Side-chain swaps in a nanobody against a Spiribacter HPt domain-containing protein

The site on this HPt domain-containing protein from Spiribacter posed a problem of mixed chemistry. Its helices presented leucine, valine and alanine side chains, bordered by polar groups and an acidic loop. A binder had to cover the greasy surface without stranding those polar groups away from water. All structures and binding outcomes here were computed, with no experimental measurement behind them.

Target sequence: MNADDFDKEAGLACVEGDEALYEAVLTVFHQQITEEFAELPAALRDGRDAPVARQVHTLKGSAGSVGAKRLEAAASAIDRRLKADQWPLEEALIDELDAALRSAAESLRPMI

Starting nanobody: EVQLVESGGGLVQAGGSLRLSCVASGIDIDDNLLAWYRQPPGNERDWVATILGGSTEIADSVKGRFTVSRDNAKNTLYLQMNSLEPEDTATYYCWDRDGVIWGQGTLVTVSS

Predicted structure:
């Protein structure tokens, strides 16, 4: 697990040190980012939409729950813009989200 | 204030089924990391099931017999327990990442 993508101590703290739960949470998180959120960067480029904004908010919370700090930061930056009605989004924010999603998925692949 | 209240426990014969509920107040469970734990008499709490977004993971010891779900409209997490065995006897607790306090739990007793 890449330390730049994941802070294991922060993730374990979110589950009160329970390693079995943490491993299960990483498994469901990998499914979430590779399935539910796979198309999120493309959707953000297509336009402002309430379902897409909800997905960003959810991703921010999920990433925080597992210690995925790069991905959490990328989602948070976009979430703040959407909540402030700041549109269009900078392409760099969407590019960073896309890169963070891909890096997180690769970091988790050996563990599942 | 945040509360998690478990219910649905009771005495059941081996092979039977029970559905446990966990009603949350003070927080929304929508898109949160949620889990079920159990504590057999005289033993430590063990992780049982988790849900994050639309993805679930079940502990190997109960996989195929237990499922986890939630109803966001009712702010309620569920654990469906089928094909119960005496070894499933425990106090069952729900857990939410944002909830800090364990509730009193709900006792499940499975008789031979």
């Amino acid at each position: 697990m890449n330390a730049d993508d994941f802070d294991k101590e922060a993730g374990l703290a979110c589950v009160e040190g329970d390693e079995a739960l943490y491993e299960a949470v990483l498994t469901v998180f990998h499914q979430q980012i590779t399935e539910e959120f796979a198309e999120l960067p493309a959707a953000l480029r297509d336009g402002r939409d309430a379902p897409v904004a909800r997905q960003v908010h959810t991703l921010k919370g999920s990433a925080g729950s597992v210690g995925a700090k790069r991905l959490e930061a990328a989602a948070s930056a976009i979430d703040r813009r959407l909540k402030a009605d700041q549109w269009p989004l900078e392409e760099a924010l969407i590019d960073e989200l896309d890169a963070a999603l891909r890096s997180a998925a690769e970091s988790l692949r050996p563990m599942i | 204030e945040v509360q998690l209240v478990e219910s649905g426990g009771g005495l059941v014969q081996a092979g039977g089924s029970l559905r446990l509920s966990c009603v949350a107040s003070g927080i929304d469970i929508d898109d949160n990391l949620l889990a079920w734990y159990r504590q057999p008499p005289g033993n430590e709490r063990d992780w049982v099931a988790t849900i994050l977004g639309g993805s679930t993971e079940i502990a190997d010891s109960v996989k195929g017999r237990f499922t986890v779900s939630r109803d966001n409209a009712k702010n309620t997490l569920y654990l469906q327990m089928n094909s119960l065995e005496p070894e499933d006897t425990a106090t069952y607790y729900c857990w939410d990442r944002d909830g800090v306090i364990w509730g009193q739990g709900t006792l499940v007793t499975v008789s031979s």

Residues are numbered sequentially along each chain, not by an antibody convention. Each variant was built on the best design so far, the incumbent, and compared with it. Swaps are always in the nanobody.

1. The Trp95 to Tyr variant was predicted to lose a great deal of affinity. In CDR3, the tryptophan had rested against the target's Cys14, Val15 and Leu21 and hydrogen-bonded to Glu16. With tyrosine, no reliable complex emerged. In this setting the smaller ring may have covered too little surface, and the starting design stayed.

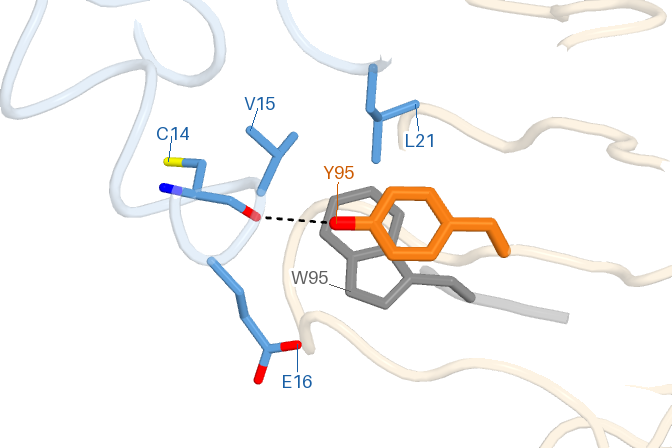
Trp95 to Tyr beside target Cys14, Val15, Glu16 and Leu21, with the old side chain gray, the new one orange and target residues blue. Throughout, dashed lines are the polar contacts of just the one model drawn; the text counts only contacts that most of the models share.

2. Ser55 to Gly, in CDR2, seemed to help predicted binding. Serine had leaned on the target's Val28 and Gln31, whereas glycine only grazed Val28 and Gln32. The new model also had a backbone hydrogen bond between binder Leu52 and target Gln32, so shedding the side chain may have let the loop settle. This variant became the incumbent.

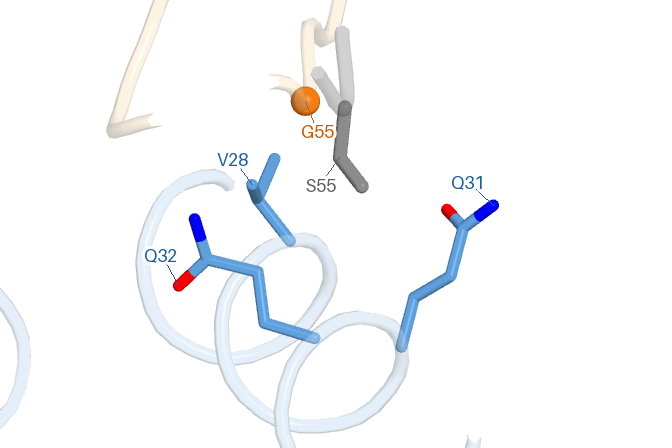
Ser55 to Gly near target Val28, Gln31 and Gln32.

3. Leu52 to His together with Trp95 to Asn pushed predicted binding sharply downward. The CDR2 leucine had lain against the target's Val28 and Ser62. Both swaps traded largely nonpolar side chains for polar ones, plausibly a poor match for this surface. No dependable pose remained, and the blame could not be divided.

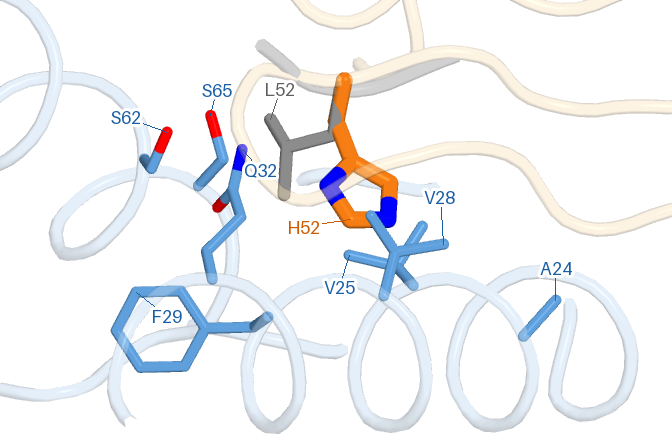
Leu52 to His, laid onto the earlier design's pose, among target Ala24, Val25, Val28, Phe29, Gln32, Ser62 and Ser65.

4. Swapped into the incumbent, Asp31 to Ser left modelled binding about the same. The CDR1 aspartate had formed a salt bridge with the target's Arg54 and a hydrogen bond to Thr58. Serine bonded to His57 instead and still touched Thr58, while binder Ala35 and Trp95 lost contact with target Leu21. The charge appeared dispensable, but the swap was not kept.

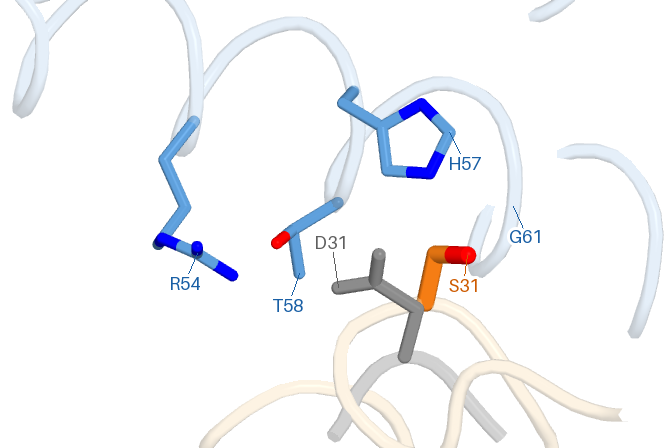
Asp31 to Ser near target Arg54, His57, Thr58 and Gly61.

5. The Thr56 to Gly variant brought no real gain or loss in predicted affinity. Both residues merely brushed the target's Val28, suggesting that this CDR2 side chain contributed little. The incumbent stood.

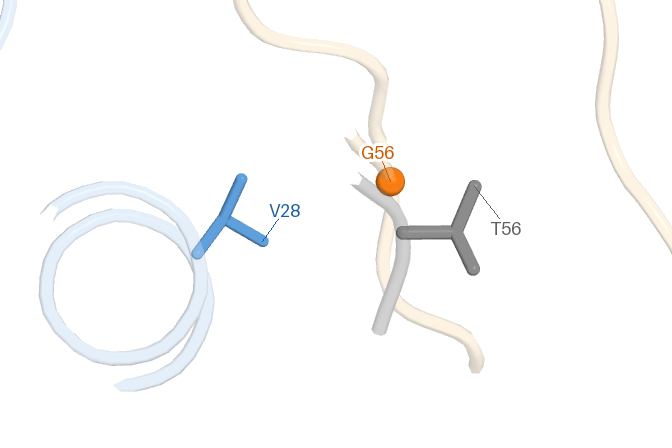
Thr56 to Gly beside target Val28.

6. For Trp95 to Pro, the computed effect on binding was strongly unfavorable. No convincing complex was found. Proline lacks the broad ring that had spanned the target's Cys14, Val15 and Leu21, and it restricts the backbone; either could have mattered. Tryptophan stayed.

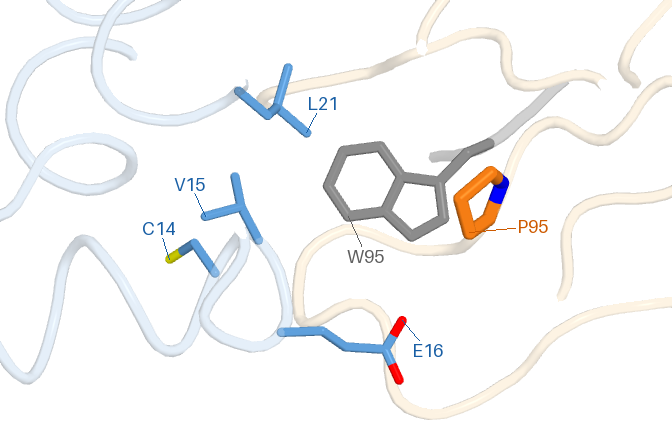
Trp95 to Pro with target Cys14, Val15, Glu16 and Leu21.

7. The Thr50 to Ser variant was expected to bind far more weakly. This CDR2 threonine had sat against the target's Leu21, and serine gave no trustworthy pose. Since the two differ by a single methyl group, nonpolar bulk here was probably important. The swap was dropped.

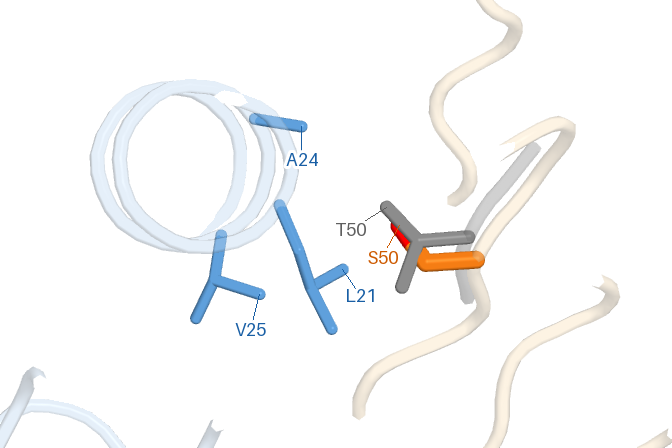
Thr50 to Ser facing target Leu21, Ala24 and Val25.

8. Ala35 to Tyr, in CDR1, seemed to hurt predicted binding badly. Alanine's methyl group had already reached the target's Leu21, so there was probably no room for an aromatic ring. The variant found no settled position on the target and was discarded.

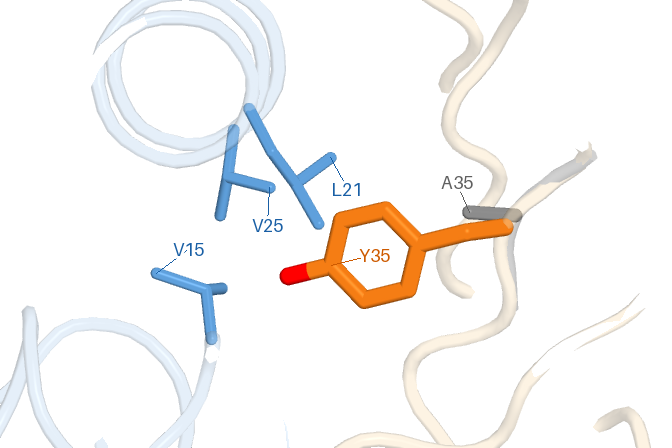
Ala35 to Tyr, laid onto the earlier design's pose, near target Val15, Leu21 and Val25.

9. Glu57 to Tyr pushed computed binding downward. The CDR2 glutamate had touched the target's Ala24, and tyrosine extended that contact to Thr27 and Val28. The contacts did not explain the loss, but they showed that touching more of the target need not improve a design. Glutamate stayed.

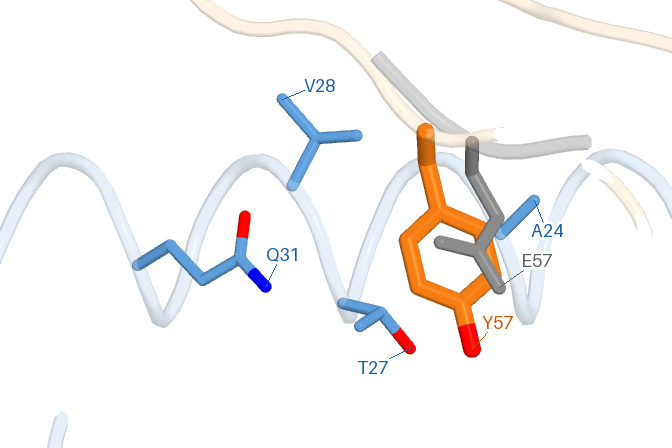
Glu57 to Tyr along target Ala24, Thr27, Val28 and Gln31.

10. Introduced into the incumbent, Arg97 to Tyr severely impaired predicted binding. In CDR3, arginine had lain against the target's Cys14 and Ser65 and hydrogen-bonded to the latter. Tyrosine kept only the Cys14 contact, perhaps because a rigid ring could not place its polar group as a flexible chain could. It was rejected.

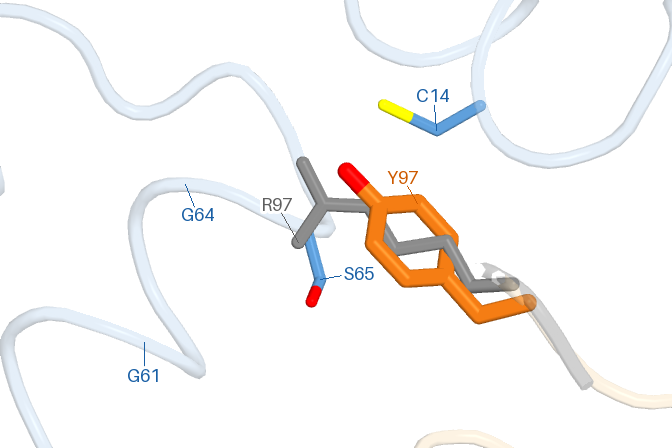
Arg97 to Tyr near target Cys14, Gly61, Gly64 and Ser65.

11. The variant combining Leu52 to Phe, Gly54 to Tyr and Arg97 to Leu was dropped, with far worse predicted binding. Phe52 added contacts with the target's Val25, Phe29, Ser65 and Val66. Tyr54, where glycine had only skimmed target Gln32, reached Glu36 and Phe37 and bonded to Thr58. However, Leu97 lost target Ser65, binder Asp31 lost Thr58, and binder Trp95 lost Cys14. The added CDR2 bulk may have displaced the other loops, though no single swap could be blamed.

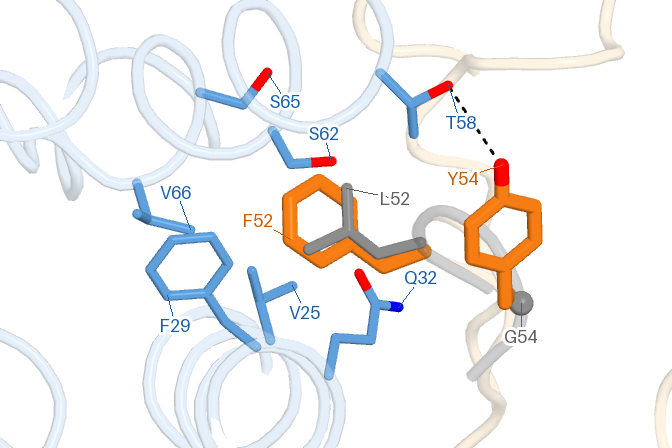
Leu52 to Phe and Gly54 to Tyr among target Val25, Phe29, Gln32, Thr58, Ser62, Ser65 and Val66.

12. Leu33 to Ile with Glu57 to Asp had an unfavorable effect on modelled binding. Both kept their target partners: Val25 and Ser65 for Ile33 in CDR1, and Ala24 for Asp57. Elsewhere, binder Thr50 gained Ala24, Trp95 exchanged packing on Cys14 for Glu16, and Asp31 lost Thr58. Even conservative swaps apparently shifted the fit, and neither was kept.

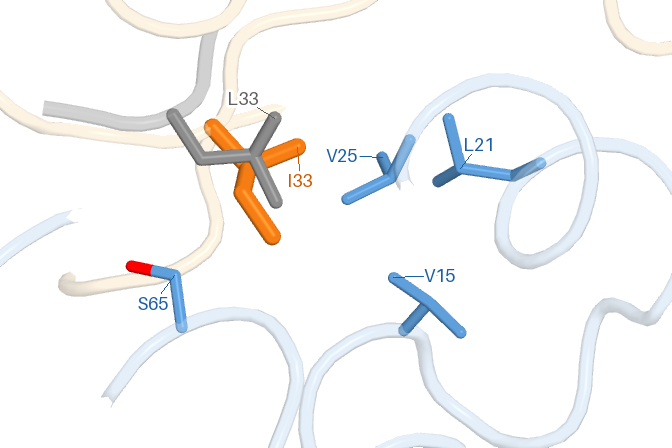
Leu33 to Ile near target Val15, Leu21, Val25 and Ser65.

13. The Gly55 to Val variant was predicted to lose much of its affinity. Valine pressed on the target's Val28 and Gln31, as serine once had, and the backbone hydrogen bond between binder Leu52 and target Gln32 disappeared. A side chain here probably held the loop away or distorted its turn. Glycine stayed.

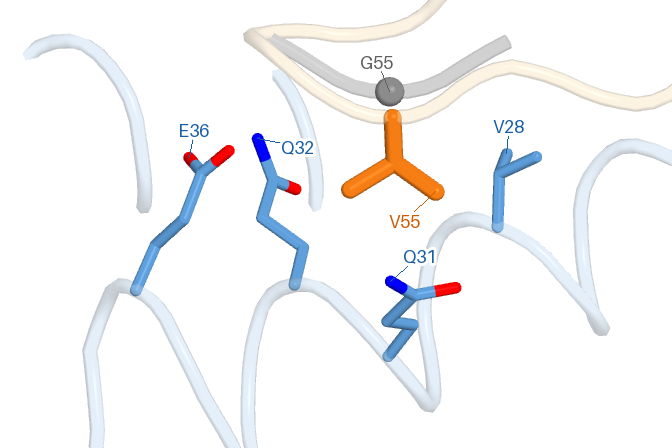
Gly55 to Val beside target Val28, Gln31, Gln32 and Glu36.

14. Thr50 to Pro seemed to help computed binding. Where threonine had touched only the target's Leu21, proline also met Ala24 and Val25. Its compact nonpolar ring plausibly suited this patch, in keeping with serine's poor showing. Although binder Asp31 lost Thr58 and Ala35 lost Leu21, this variant became the incumbent.

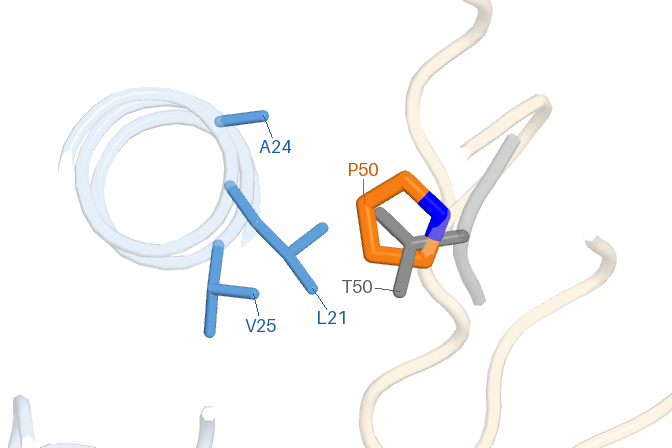
Thr50 to Pro facing target Leu21, Ala24 and Val25.

15. Together, Asp30 to Ser, Trp95 to Tyr and Arg97 to Gln pushed predicted binding upward, and all were carried forward. In CDR1, Ser30 gave up aspartate's faint contacts with the target's Arg54 and Thr58. Trp95 had by now only skirted target Cys14, Val15 and Glu16; tyrosine packed against them all and bonded to the Cys14 backbone. Gln97 kept Cys14 and restored the Ser65 hydrogen bond, which arginine no longer made. Binder Leu33 gained Val15 and framework Tyr37 bonded to Asp18, while Pro50 lost Ala24 and Leu52 lost Val28. No swap could take sole credit, but the tyrosine that had fared so badly in the first variant was now accommodated, presumably because its surroundings had changed.

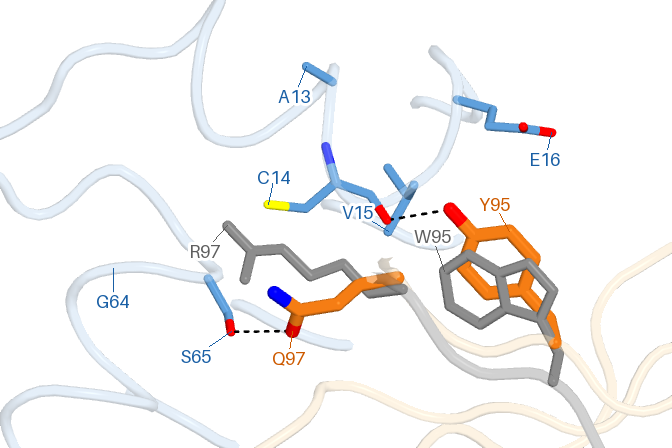
Trp95 to Tyr and Arg97 to Gln with target Ala13, Cys14, Val15, Glu16, Gly64 and Ser65.

16. Added to the incumbent, Asp31 to Asn and Tyr95 to Phe boosted predicted binding. Aspartate had been hydrogen-bonding to the target's His57, and neutral asparagine bonded to that residue's backbone. Phenylalanine gave up Cys14, hydrogen bond included, but stayed against Val15 and Glu16. The hydroxyl thus appeared unnecessary, although the contacts did not show which swap brought the gain. Both were kept.

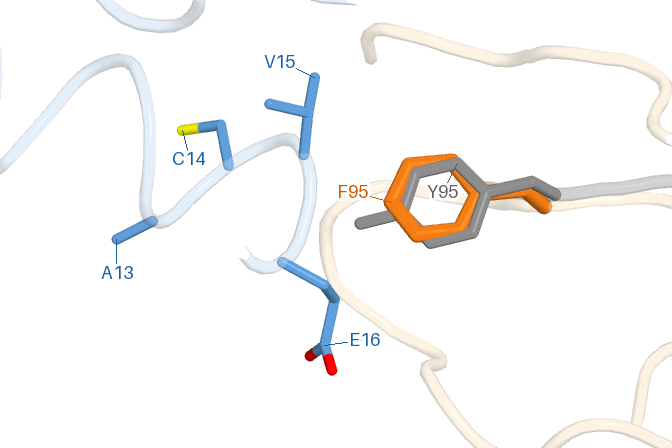
Tyr95 to Phe near target Ala13, Cys14, Val15 and Glu16.

That last variant was the best overall, with a confidently modelled interface and far better predicted binding than the start. It carried Ser30, Asn31, Pro50, Gly55, Phe95 and Gln97.

Final nanobody: EVQLVESGGGLVQAGGSLRLSCVASGIDISNNLLAWYRQPPGNERDWVAPILGGGTEIADSVKGRFTVSRDNAKNTLYLQMNSLEPEDTATYYCFDQDGVIWGQGTLVTVSS

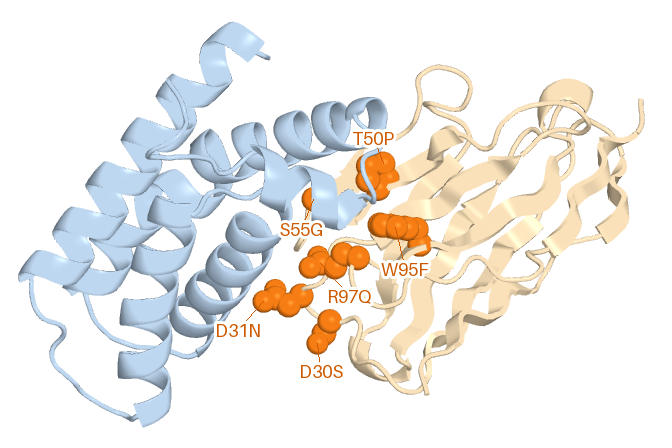
The final complex, with the target pale blue, the binder pale orange and side chains that differ from the start as orange spheres.

The predictions favored a closely fitted nonpolar core. Binder Ala35, Pro50 and the framework residues Tyr37 and Trp47 surrounded the target's Leu21, with a small side chain preferred at 35 and a compact nonpolar one at 50. Binder Leu33 covered target Val15 and Val25, and Leu52 met Phe29 and Ser62. Binder position 95 favored an aromatic ring against target Val15 and Glu16, the best ring depending on the rest of the design.

Around that core, the models favored neutral hydrogen-bonding groups: binder Gln97 to target Ser65, Asn31 to the His57 backbone, and Tyr37 to Asp18. Glycine at binder position 55 accompanied the backbone bond between Leu52 and target Gln32. The predictions argued against bulk at binder positions 35, 55 and 57, serine at 50, proline at 95, and side chains at 97 that could not engage Ser65. Extra contacts alone were no guide to a better design.